Reading a minibinder's interface with a MarR-type protein

A phenylalanine, set among the side chains of neighboring helices, is the landmark of this site. It belongs to the target, an HTH marR-type domain-containing protein from Levilactobacillus. All structures and outcomes here come from computation, and none from experiment.

The target's sequence: MTQPENTQISHLMRQIMRKKQQLIHQHLKPFGEITAHQIMALSYINQHPGAIQQDLVTLTQRRAPTVSVMLKRFERDNLIVRKIPSDNNRNKEITLTEHGQEIVRSFQQATTATDELAIADFTPTQTAQLIALLTQMNQHLDV

The starting 93-residue minibinder: SPDYPLDQKLSDEEIEAVIEDERRLLDEFYPAGPGVSEDVALERAEMLERFEAAAKRLRSMKDPTADQAEQIFFDAWQPLYRQYGEAADVLNQ

Here is the predicted structure of the unmutated complex.
């Protein structure tokens, strides 16, 4: 195989990933400064209401003070609430506000829309062929 | 961003143009300045370190190709790409 063909595949995969993430980020701009790290945290809280700070430290693999700063901002911006449960004496439980849920819904919508845009003019046969080829590539790289 | 053929060797001016485009990407995802929240500033500091290391590596190379420059910065941005992927995965579970 000549250098251009396999190099072109790798280049296109990098460019597609980069373009998708830029488009997703643009969709989130109306909500302010939401980084990829922060959307990961909000998405987790959405799926696990009642999560505690240590769960986010584990998820993000960031240092506890960094996670604490992020949670204070989320609280200030009305994205989360933190509450000590009536039967718990140690850990505040974290839930999303309606505004926090709106951000997560917008992220999910942006991801779906961007994925659909990438293949917008593909036939169902072309989509199936692409999935089959990418599946083969993925399996070849299993260790 | 510059649209160079992948095997094209980059001049010093073209290298600096690539680095400037990658700095604009850093600033887009991780803004700087007064009024930026502390948590965003902390995340920027980590990503800036990766950006600066990538820029330094590219500047030190003899006649790098466009493909090599792109790969260097793609590697620098891996935490960003991973974090968006994990966010989507969490929501699909």
């Amino acid at each position: 195989m000549t250098q251009p063909e396999n190099t072109q595949i790798s280049h296109l995969m990098r460019q597609i990933m980069r373009k998708k993430q830029q488009l997703i980020h643009q969709h989130l701009k109306p909500f302010g400064e939401i980084t990829a790290h922060q959307i990961m945290a909000l998405s987790y809280i959405n799926q696990h209401p009642g999560a505690i700070q240590q769960d986010l430290v584990t998820l993000t693999q960031r240092r506890a003070p960094t996670v604490s700063v992020m949670l204070k901002r989320f609280e200030r911006d009305n994205l989360i609430v933190r509450k000590i449960p009536s039967d718990n004496n140690r850990n505040k439980e974290i839930t999303l506000t309606e505004h926090g849920q709106e951000i997560v819904r917008s992220f999910q919508q942006a991801t779906t829309a961007t994925d659909e845009l990438a293949i917008a003019d593909f036939t169902p046969t072309q989509t199936a062929q692409l999935i089959a080829l990418l599946t083969q590539m993925n399996q070849h790289l299993d260790v | 961003s510059p649209d160079y053929p992948l095997d094209q060797k980059l001049s010093d001016e073209e290298i600096e143009a690539v680095i400037e485009d990658e700095r604009r990407l850093l600033d887009e995802f991780y803004p700087a300045g007064p009024g930026v929240s502390e948590d965003v500033a902390l995340e920027r500091a980590e990503m800036l370190e990766r950006f600066e290391a990538a820029a330094k590596r590219l500047r030190s190379m003899k006649d790098p190709t466009a493909d090599q420059a792109e790969q260097i910065f793609f590697d620098a941005w891996q935490p960003l790409y991973r974090q968006y992927g994990e966010a989507a995965d969490v929501l699909n579970q």

Each variant is made from the template, the best design so far, and compared with it. Mutated residues are the binder's, and the partners they touch are the target's.

Ala87, in the binder's third helix, nestles against Ile39, Met40 and Phe107. Is the A87R variant predicted to bind the target worse? Yes, far worse. The arginine finds no steady partner, and the binder's neighboring Glu86 and Ala88 lose their contacts too. A long, charged side chain probably cannot fit this snug, nonpolar spot.

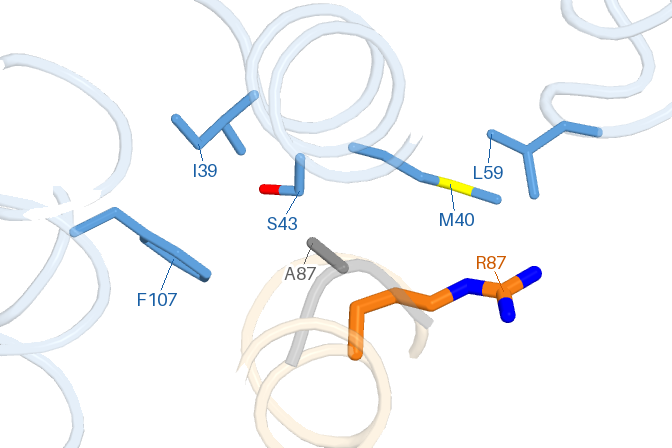
A87R near the target's Ile39, Met40 and Phe107, with the old side chain gray, the new one orange and target residues blue. Throughout, dashed lines are the polar contacts of just the one model drawn; a bond that most other predictions lack is treated as absent in the text.

One turn along, Leu91 touches Ser43, Gln47, Val104, Phe107 and Gln108. Relative to the template, is L91S predicted to be a tighter or a looser binder? Neither. Serine keeps Gln108 and hydrogen-bonds to the target's Ser43, which may offset the lost nonpolar contact. The template keeps its leucine.

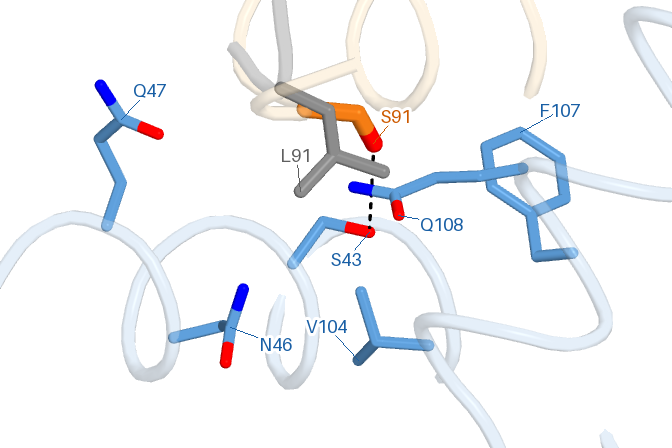
L91S with the target's Ser43, Val104, Phe107 and Gln108.

Leu42, in the second helix, rests on Val69. What happens to predicted binding with L42V? It is roughly unchanged. The shorter valine only grazes Arg62 and Thr66, suggesting that the leucine's contact contributes little.

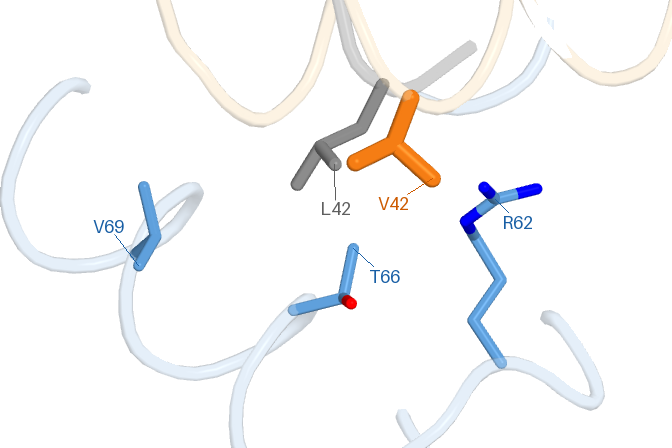
L42V with the target's Arg62, Thr66 and Val69.

In the first helix, Glu22 forms a salt bridge with Arg18 and Glu28 lies against His25. Pro31, in a loop, touches Glu33, and Ala87 faces Phe107. Is E22L/E28Y/P31A/A87I expected to bind worse? Yes, much worse. Leu22 has no stable contact and Ala31 hardly reaches Glu33, although Tyr28 adds Gln22 and Ile87 keeps the alanine's partners. The lost salt bridge or crowding at 87 could be responsible, but the mutations cannot be judged separately.

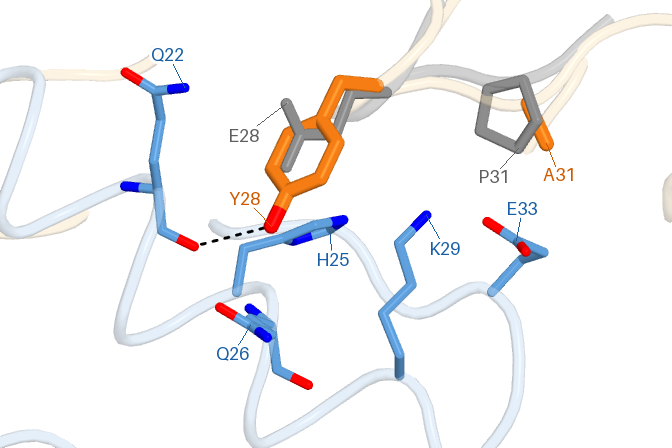
E28Y and P31A with the target's Gln22, His25 and Glu33.

Tyr84, in the third helix, sits among Gln21, Ile24, Ala36, Ile39 and Phe107 and hydrogen-bonds to His25. Does Y84D give a tighter or a looser binder in the model? Looser. Aspartate loses these partners and merely brushes Thr111. It is probably too short and too charged for this largely nonpolar pocket.

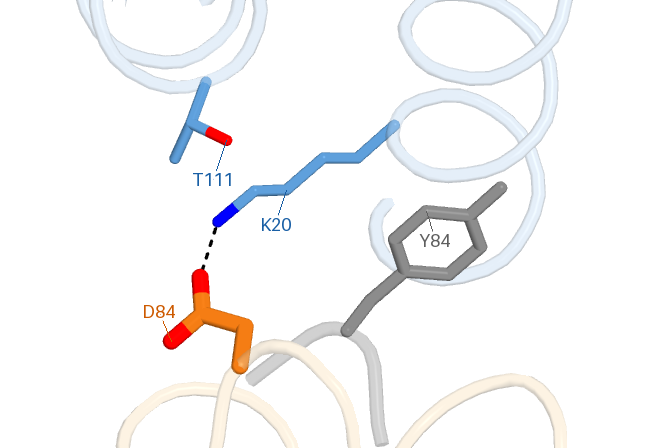
Y84D with the target's Lys20 and Thr111, the old binder laid onto the new pose.

Phe29 covers Gln21, Gln22 and His25, and the loop residue Ser37 touches Arg73. Glu70 hydrogen-bonds to His11 and Gln15 and pairs with Arg14, while Tyr81 leans on Met17 and Gln21. What does F29Q/S37R/E70H/Y81N do to computed binding? Very little. Gln29 retains only His25, and His70 only His11. Arg37 bonds to the backbone of Glu33 but sits near the like charge of Arg73, and Asn81 hydrogen-bonds to Gln21. Gains and losses may cancel, and the template stands.

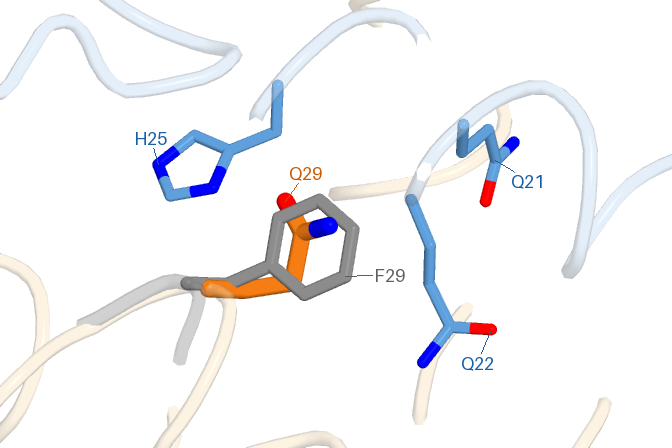
F29Q with the target's Gln21, Gln22 and His25.

Glu70, in the third helix, has polar links to His11, Arg14 and Gln15. Is E70I alone predicted to bind worse? Yes. Isoleucine touches only Arg14. Since histidine was tolerated here among other mutations, the trouble may be a branched, greasy group in polar surroundings more than the missing charge.

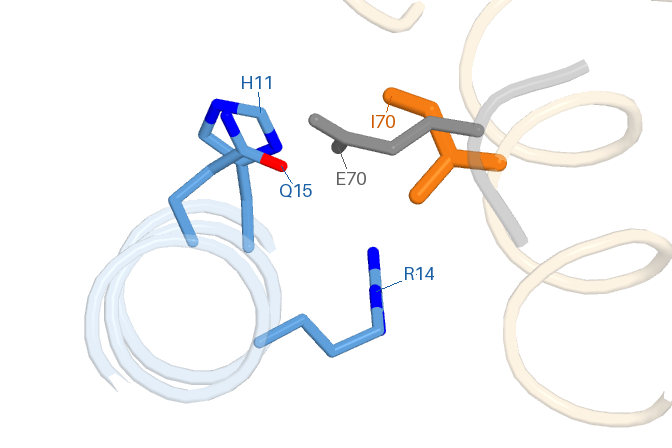
E70I with the target's His11, Arg14 and Gln15.

Tyr81 meets Met17 and Gln21 from within the third helix. Is Y81P expected to bind more tightly or more loosely than the template? More loosely. Proline touches the same residues, but the binder's Tyr84 loses its bond to His25. That bond also disappears in neutral variants, so a likelier cause is proline's tendency to disturb helices.

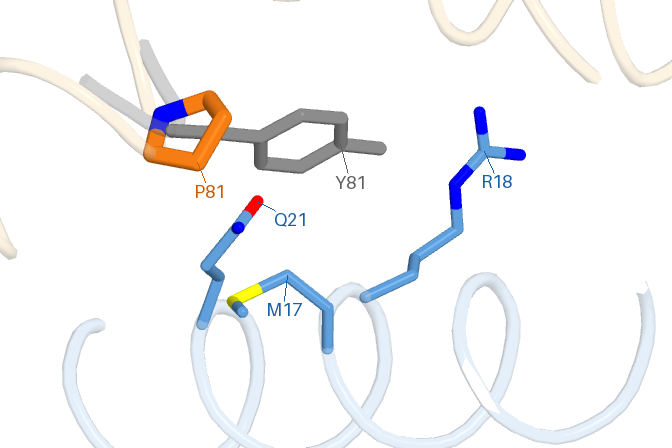
Y81P with the target's Met17, Arg18 and Gln21.

Gln83 touches Ala36, His37 and Met40. Glu22 pairs with Arg18, and Tyr84 and Leu91 flank Phe107. What happens to modelled binding with E22Q/Q83D/Y84M/L91F? It gets weaker. Gln22 loses the salt bridge, while Asp83 gains one with Arg62 but gives up a bond to the backbone of His37. Met84 lacks the tyrosine's links to His25 and Ile39, and Phe91 keeps most of the leucine's partners. No single mutation can be blamed.

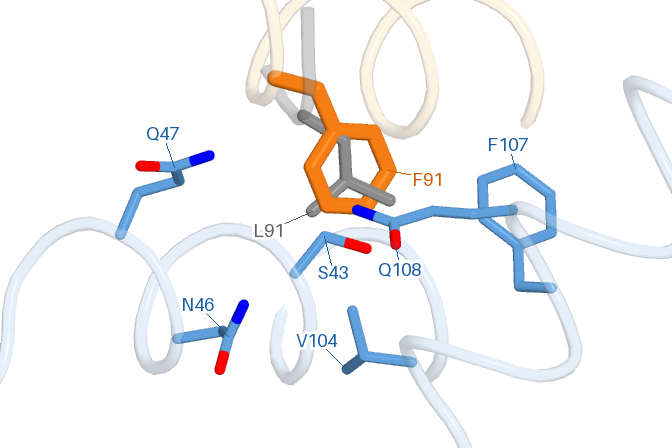
L91F with the target's Ser43, Val104, Phe107 and Gln108.

Glu28 touches His25, Asp67 pairs with Arg14, Phe74 lies against that same arginine, and Gln93 skims Gln47. Is E28Q/D67W/F74V/Q93S predicted to bind worse? Yes. Gln28 gains a hydrogen bond to Gln22, and Ser93 stays peripheral. Trp67 spreads over Thr7, His11 and Arg14 without a salt bridge, and Val74 offers Arg14 a smaller surface. Poorer support for that arginine is one possible explanation.

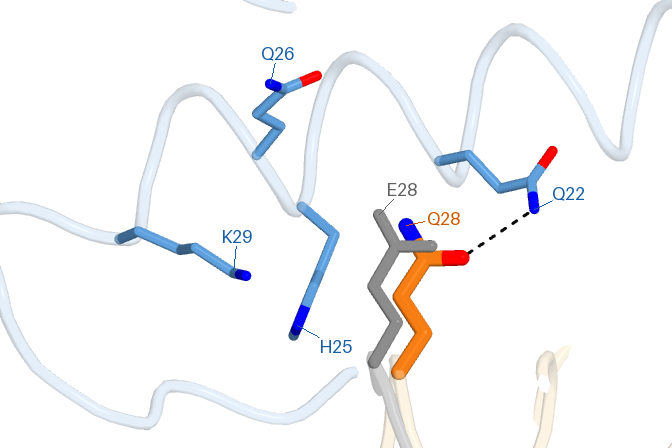
E28Q with the target's Gln22 and His25.

Glu43, in the second helix, hydrogen-bonds to Thr35 and Gln38 and touches His37. Does E43R make a tighter or a looser predicted binder? Looser. Arginine loses those bonds and brings its positive charge near Arg62, while the binder's Asp39 slips off Val69, Met70 and Arg73. Repulsion plausibly shifts this helix.

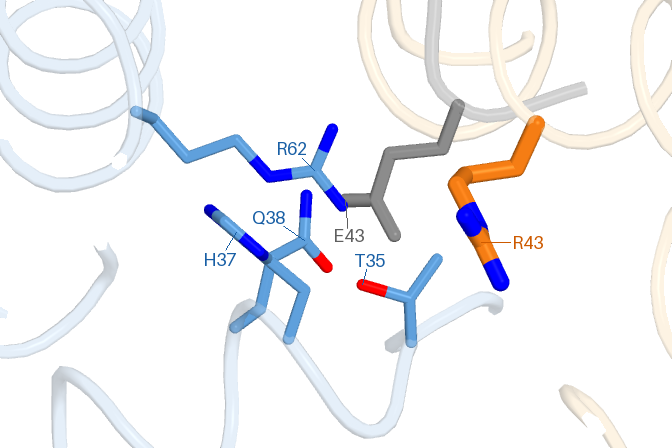
E43R with the target's Thr35, His37, Gln38 and Arg62.

Back at Glu70 and its bonds to His11, Arg14 and Gln15, what does E70A do to predicted binding? It stays about level. Alanine scarcely reaches Arg14, but the binder's Gln71 now hydrogen-bonds to it and may compensate. The glutamate thus looks dispensable, which supports the idea that isoleucine itself was a poor fit. The template is unchanged.

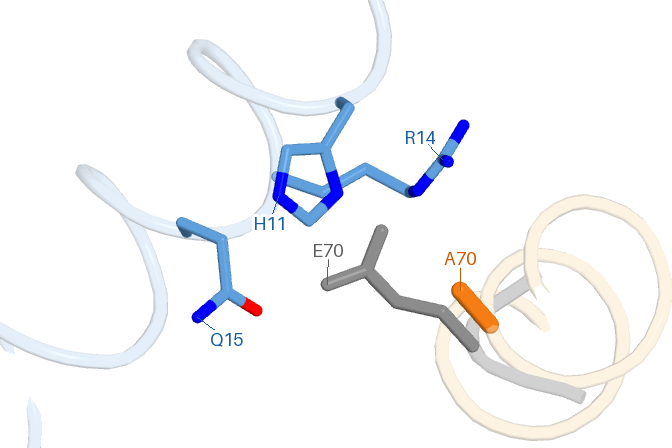
E70A with the target's His11, Arg14 and Gln15.

Leu25, in the first helix, touches Gln22. Is L25F expected to bind worse? No, better. Phenylalanine reaches Arg18 as well as Gln22, and the binder's Asp21 forms a salt bridge with Arg18. A flat aromatic ring suits an arginine's side chain and probably explains the gain. L25F becomes the template.

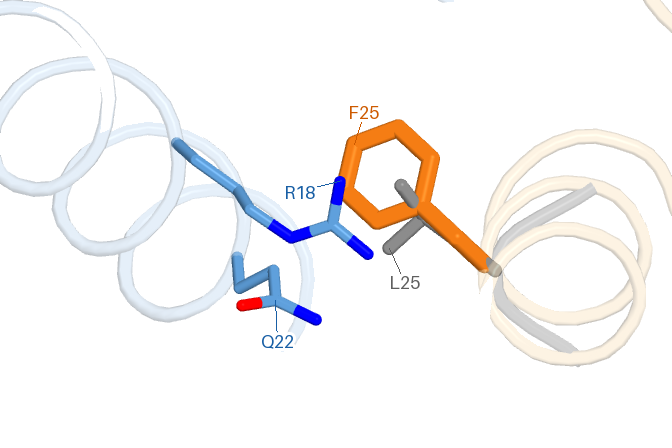
L25F with the target's Arg18 and Gln22.

In this template, Glu22 pairs with Arg18, Glu38 touches Val69, Gln71 grazes Arg14, and Tyr84 fills the pocket by Phe107. Is E22L/E38I/Q71R/Y84L predicted to be tighter or looser? Far looser. Ile38 keeps Val69, but Arg18 loses its salt bridges from positions 21 and 22, and Arg71 puts positive charge beside Arg14. Leu84 holds only Gln21 and Ala36. Several of these changes could contribute.

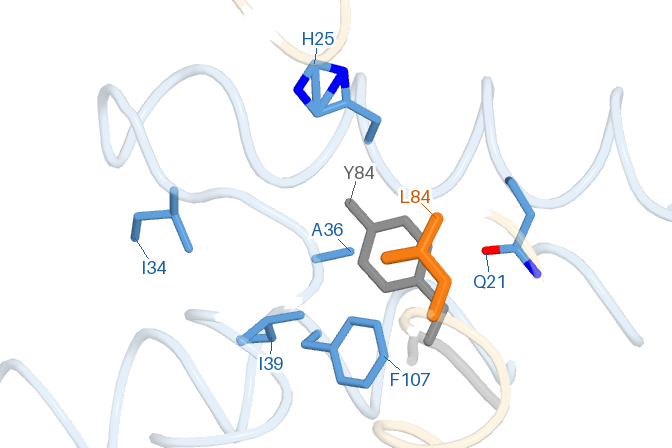
Y84L with the target's Gln21, His25, Ala36, Ile39 and Phe107.

Phe29 covers Gln21, Gln22 and His25, and Ser37 now hydrogen-bonds to Arg73. Glu43 bonds to Thr35 and His37, and Tyr84 reaches His25 from its pocket. What happens to computed binding with F29Q/S37P/E43S/Y84M? It improves. Gln29 hydrogen-bonds to Gln21, Pro37 rests against Glu33 and Arg73, and Ser43 bonds to His37 and Gln38. Met84 gives up His25 but keeps Gln21, Ala36, Ile39 and Phe107, perhaps through its length and flexibility. Credit belongs to the set, since F29Q and Y84M each appeared earlier in variants that brought no gain. All four mutations enter the template.

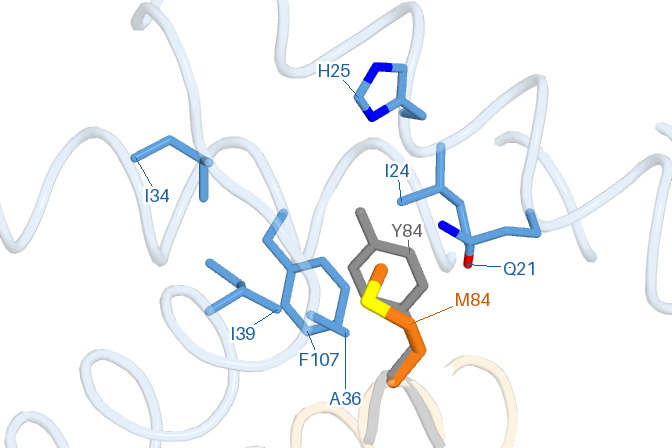
Y84M with the target's Gln21, Ala36, Ile39 and Phe107.

Glu22 pairs with Arg18, Val40 touches Glu33 and Thr35, Phe74 lies on Arg14 and Met17, and Leu91 covers the patch around Val104. Is E22Y/V40K/F74V/L91S predicted to bind worse? Yes, far worse. The model cannot place this binder reliably, so its contacts offer no explanation. L91S was harmless alone in an earlier template, which casts suspicion on the other mutations or on their combination.

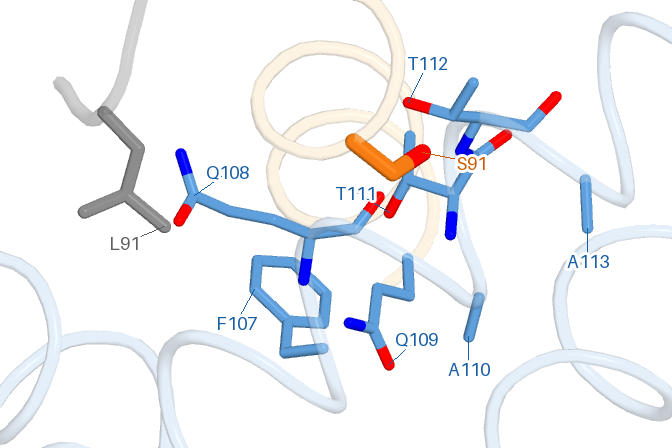
L91S with the target's Phe107, Gln108 and Thr111, the variant laid onto the earlier design's pose.

Gln29 bonds to Gln21, Pro37 touches Glu33 and Arg73, and Tyr81 meets Met17, Arg18 and Gln21. Asp39 bonds to Gln38, pairs with Arg73 and touches Val69 and Met70. Is Q29F/P37A/D39G/Y81W a tighter or a looser binder by prediction? Looser. Phe29 trades its hydrogen bond for contact with Gln22, and Trp81 keeps the tyrosine's partners, but Ala37 and Gly39 make only faint contact. Letting go of the Arg73 region is a plausible cause, though untested alone.

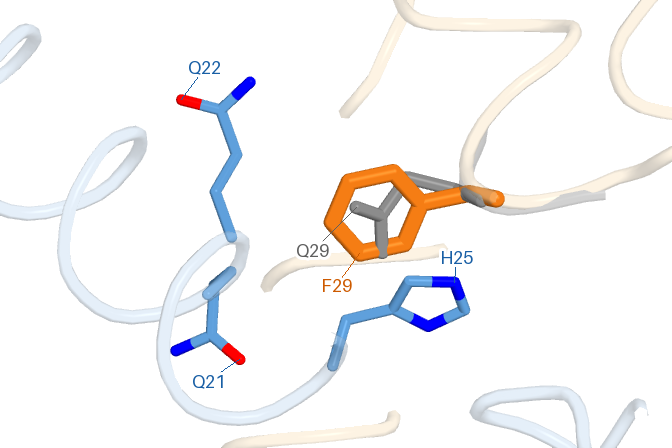
Q29F with the target's Gln21, Gln22 and His25.

Leu6, in the binder's N-terminal loop, touches Thr7 and His11. What happens to predicted binding with L6G? Hardly anything. Glycine just brushes Gln3, while the binder's Pro2 and Tyr4 pick up contacts around Thr7 and Gln8. The loop seems able to rearrange, and the template keeps Leu6.

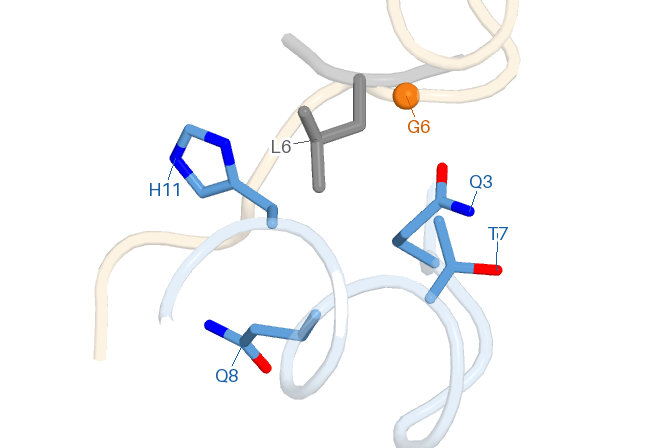
L6G with the target's Gln3, Thr7, Gln8 and His11.

Glu22 pairs with Arg18, Glu28 bonds to Gln22 and His25, Leu80 touches Gln21, and Ala87 sits against Ile39, Met40 and Phe107. Is E22L/E28A/L80M/A87R expected to bind worse? Yes, by a wide margin. No trustworthy arrangement of the complex emerges. A87R was very damaging alone and may be enough to account for this.

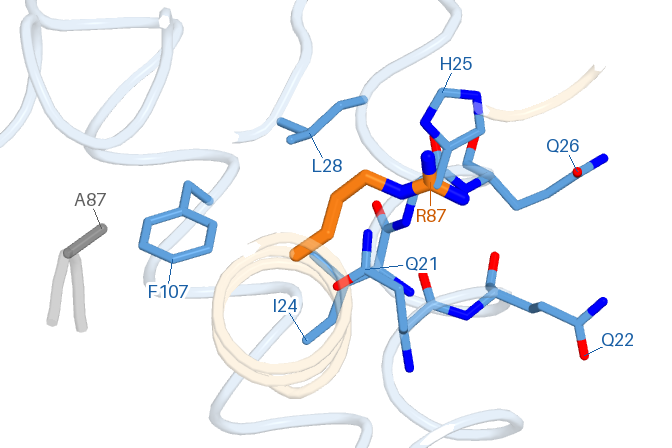
A87R with the target's Gln21, Ile24, His25 and Phe107, the variant laid onto the earlier design's pose.

The best design overall carries L25F/F29Q/S37P/E43S/Y84M. It is predicted to bind far better than the start, with a confidently modelled interface.

Its sequence: SPDYPLDQKLSDEEIEAVIEDERRFLDEQYPAGPGVPEDVALSRAEMLERFEAAAKRLRSMKDPTADQAEQIFFDAWQPLYRQMGEAADVLNQ

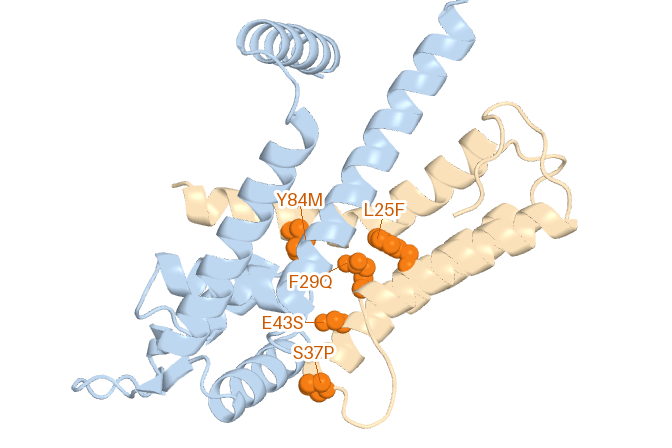
The final complex, with the target pale blue, the binder pale orange and side chains that differ from the start as orange spheres.

The predictions favor a binder whose third helix fits closely against the target's Ile39, Met40 and Phe107. Binder position 87 does best with alanine, and 84 with a large, uncharged side chain such as methionine or tyrosine. Arginine at 87, aspartate at 84 and proline at 81 are best avoided.

Around that center, the target's arginines appear to welcome acidic and aromatic partners. Arg18 is served by the binder's Phe25, Asp21 and Glu22. Every variant replacing Glu22 fares worse, though always alongside other mutations. Arg14 is met by the binder's Asp67 and Phe74, and Arg73 by its Asp39 and Pro37, also untested singly. Position 43 takes a hydrogen-bonding serine or glutamate, whereas arginine there, near the target's Arg62, weakens predicted binding. The best design also has a hydrogen-bonding glutamine at 29. Binder positions 6, 42, 70 and 91 each accept a smaller residue at little predicted cost, although isoleucine at 70 is disfavored.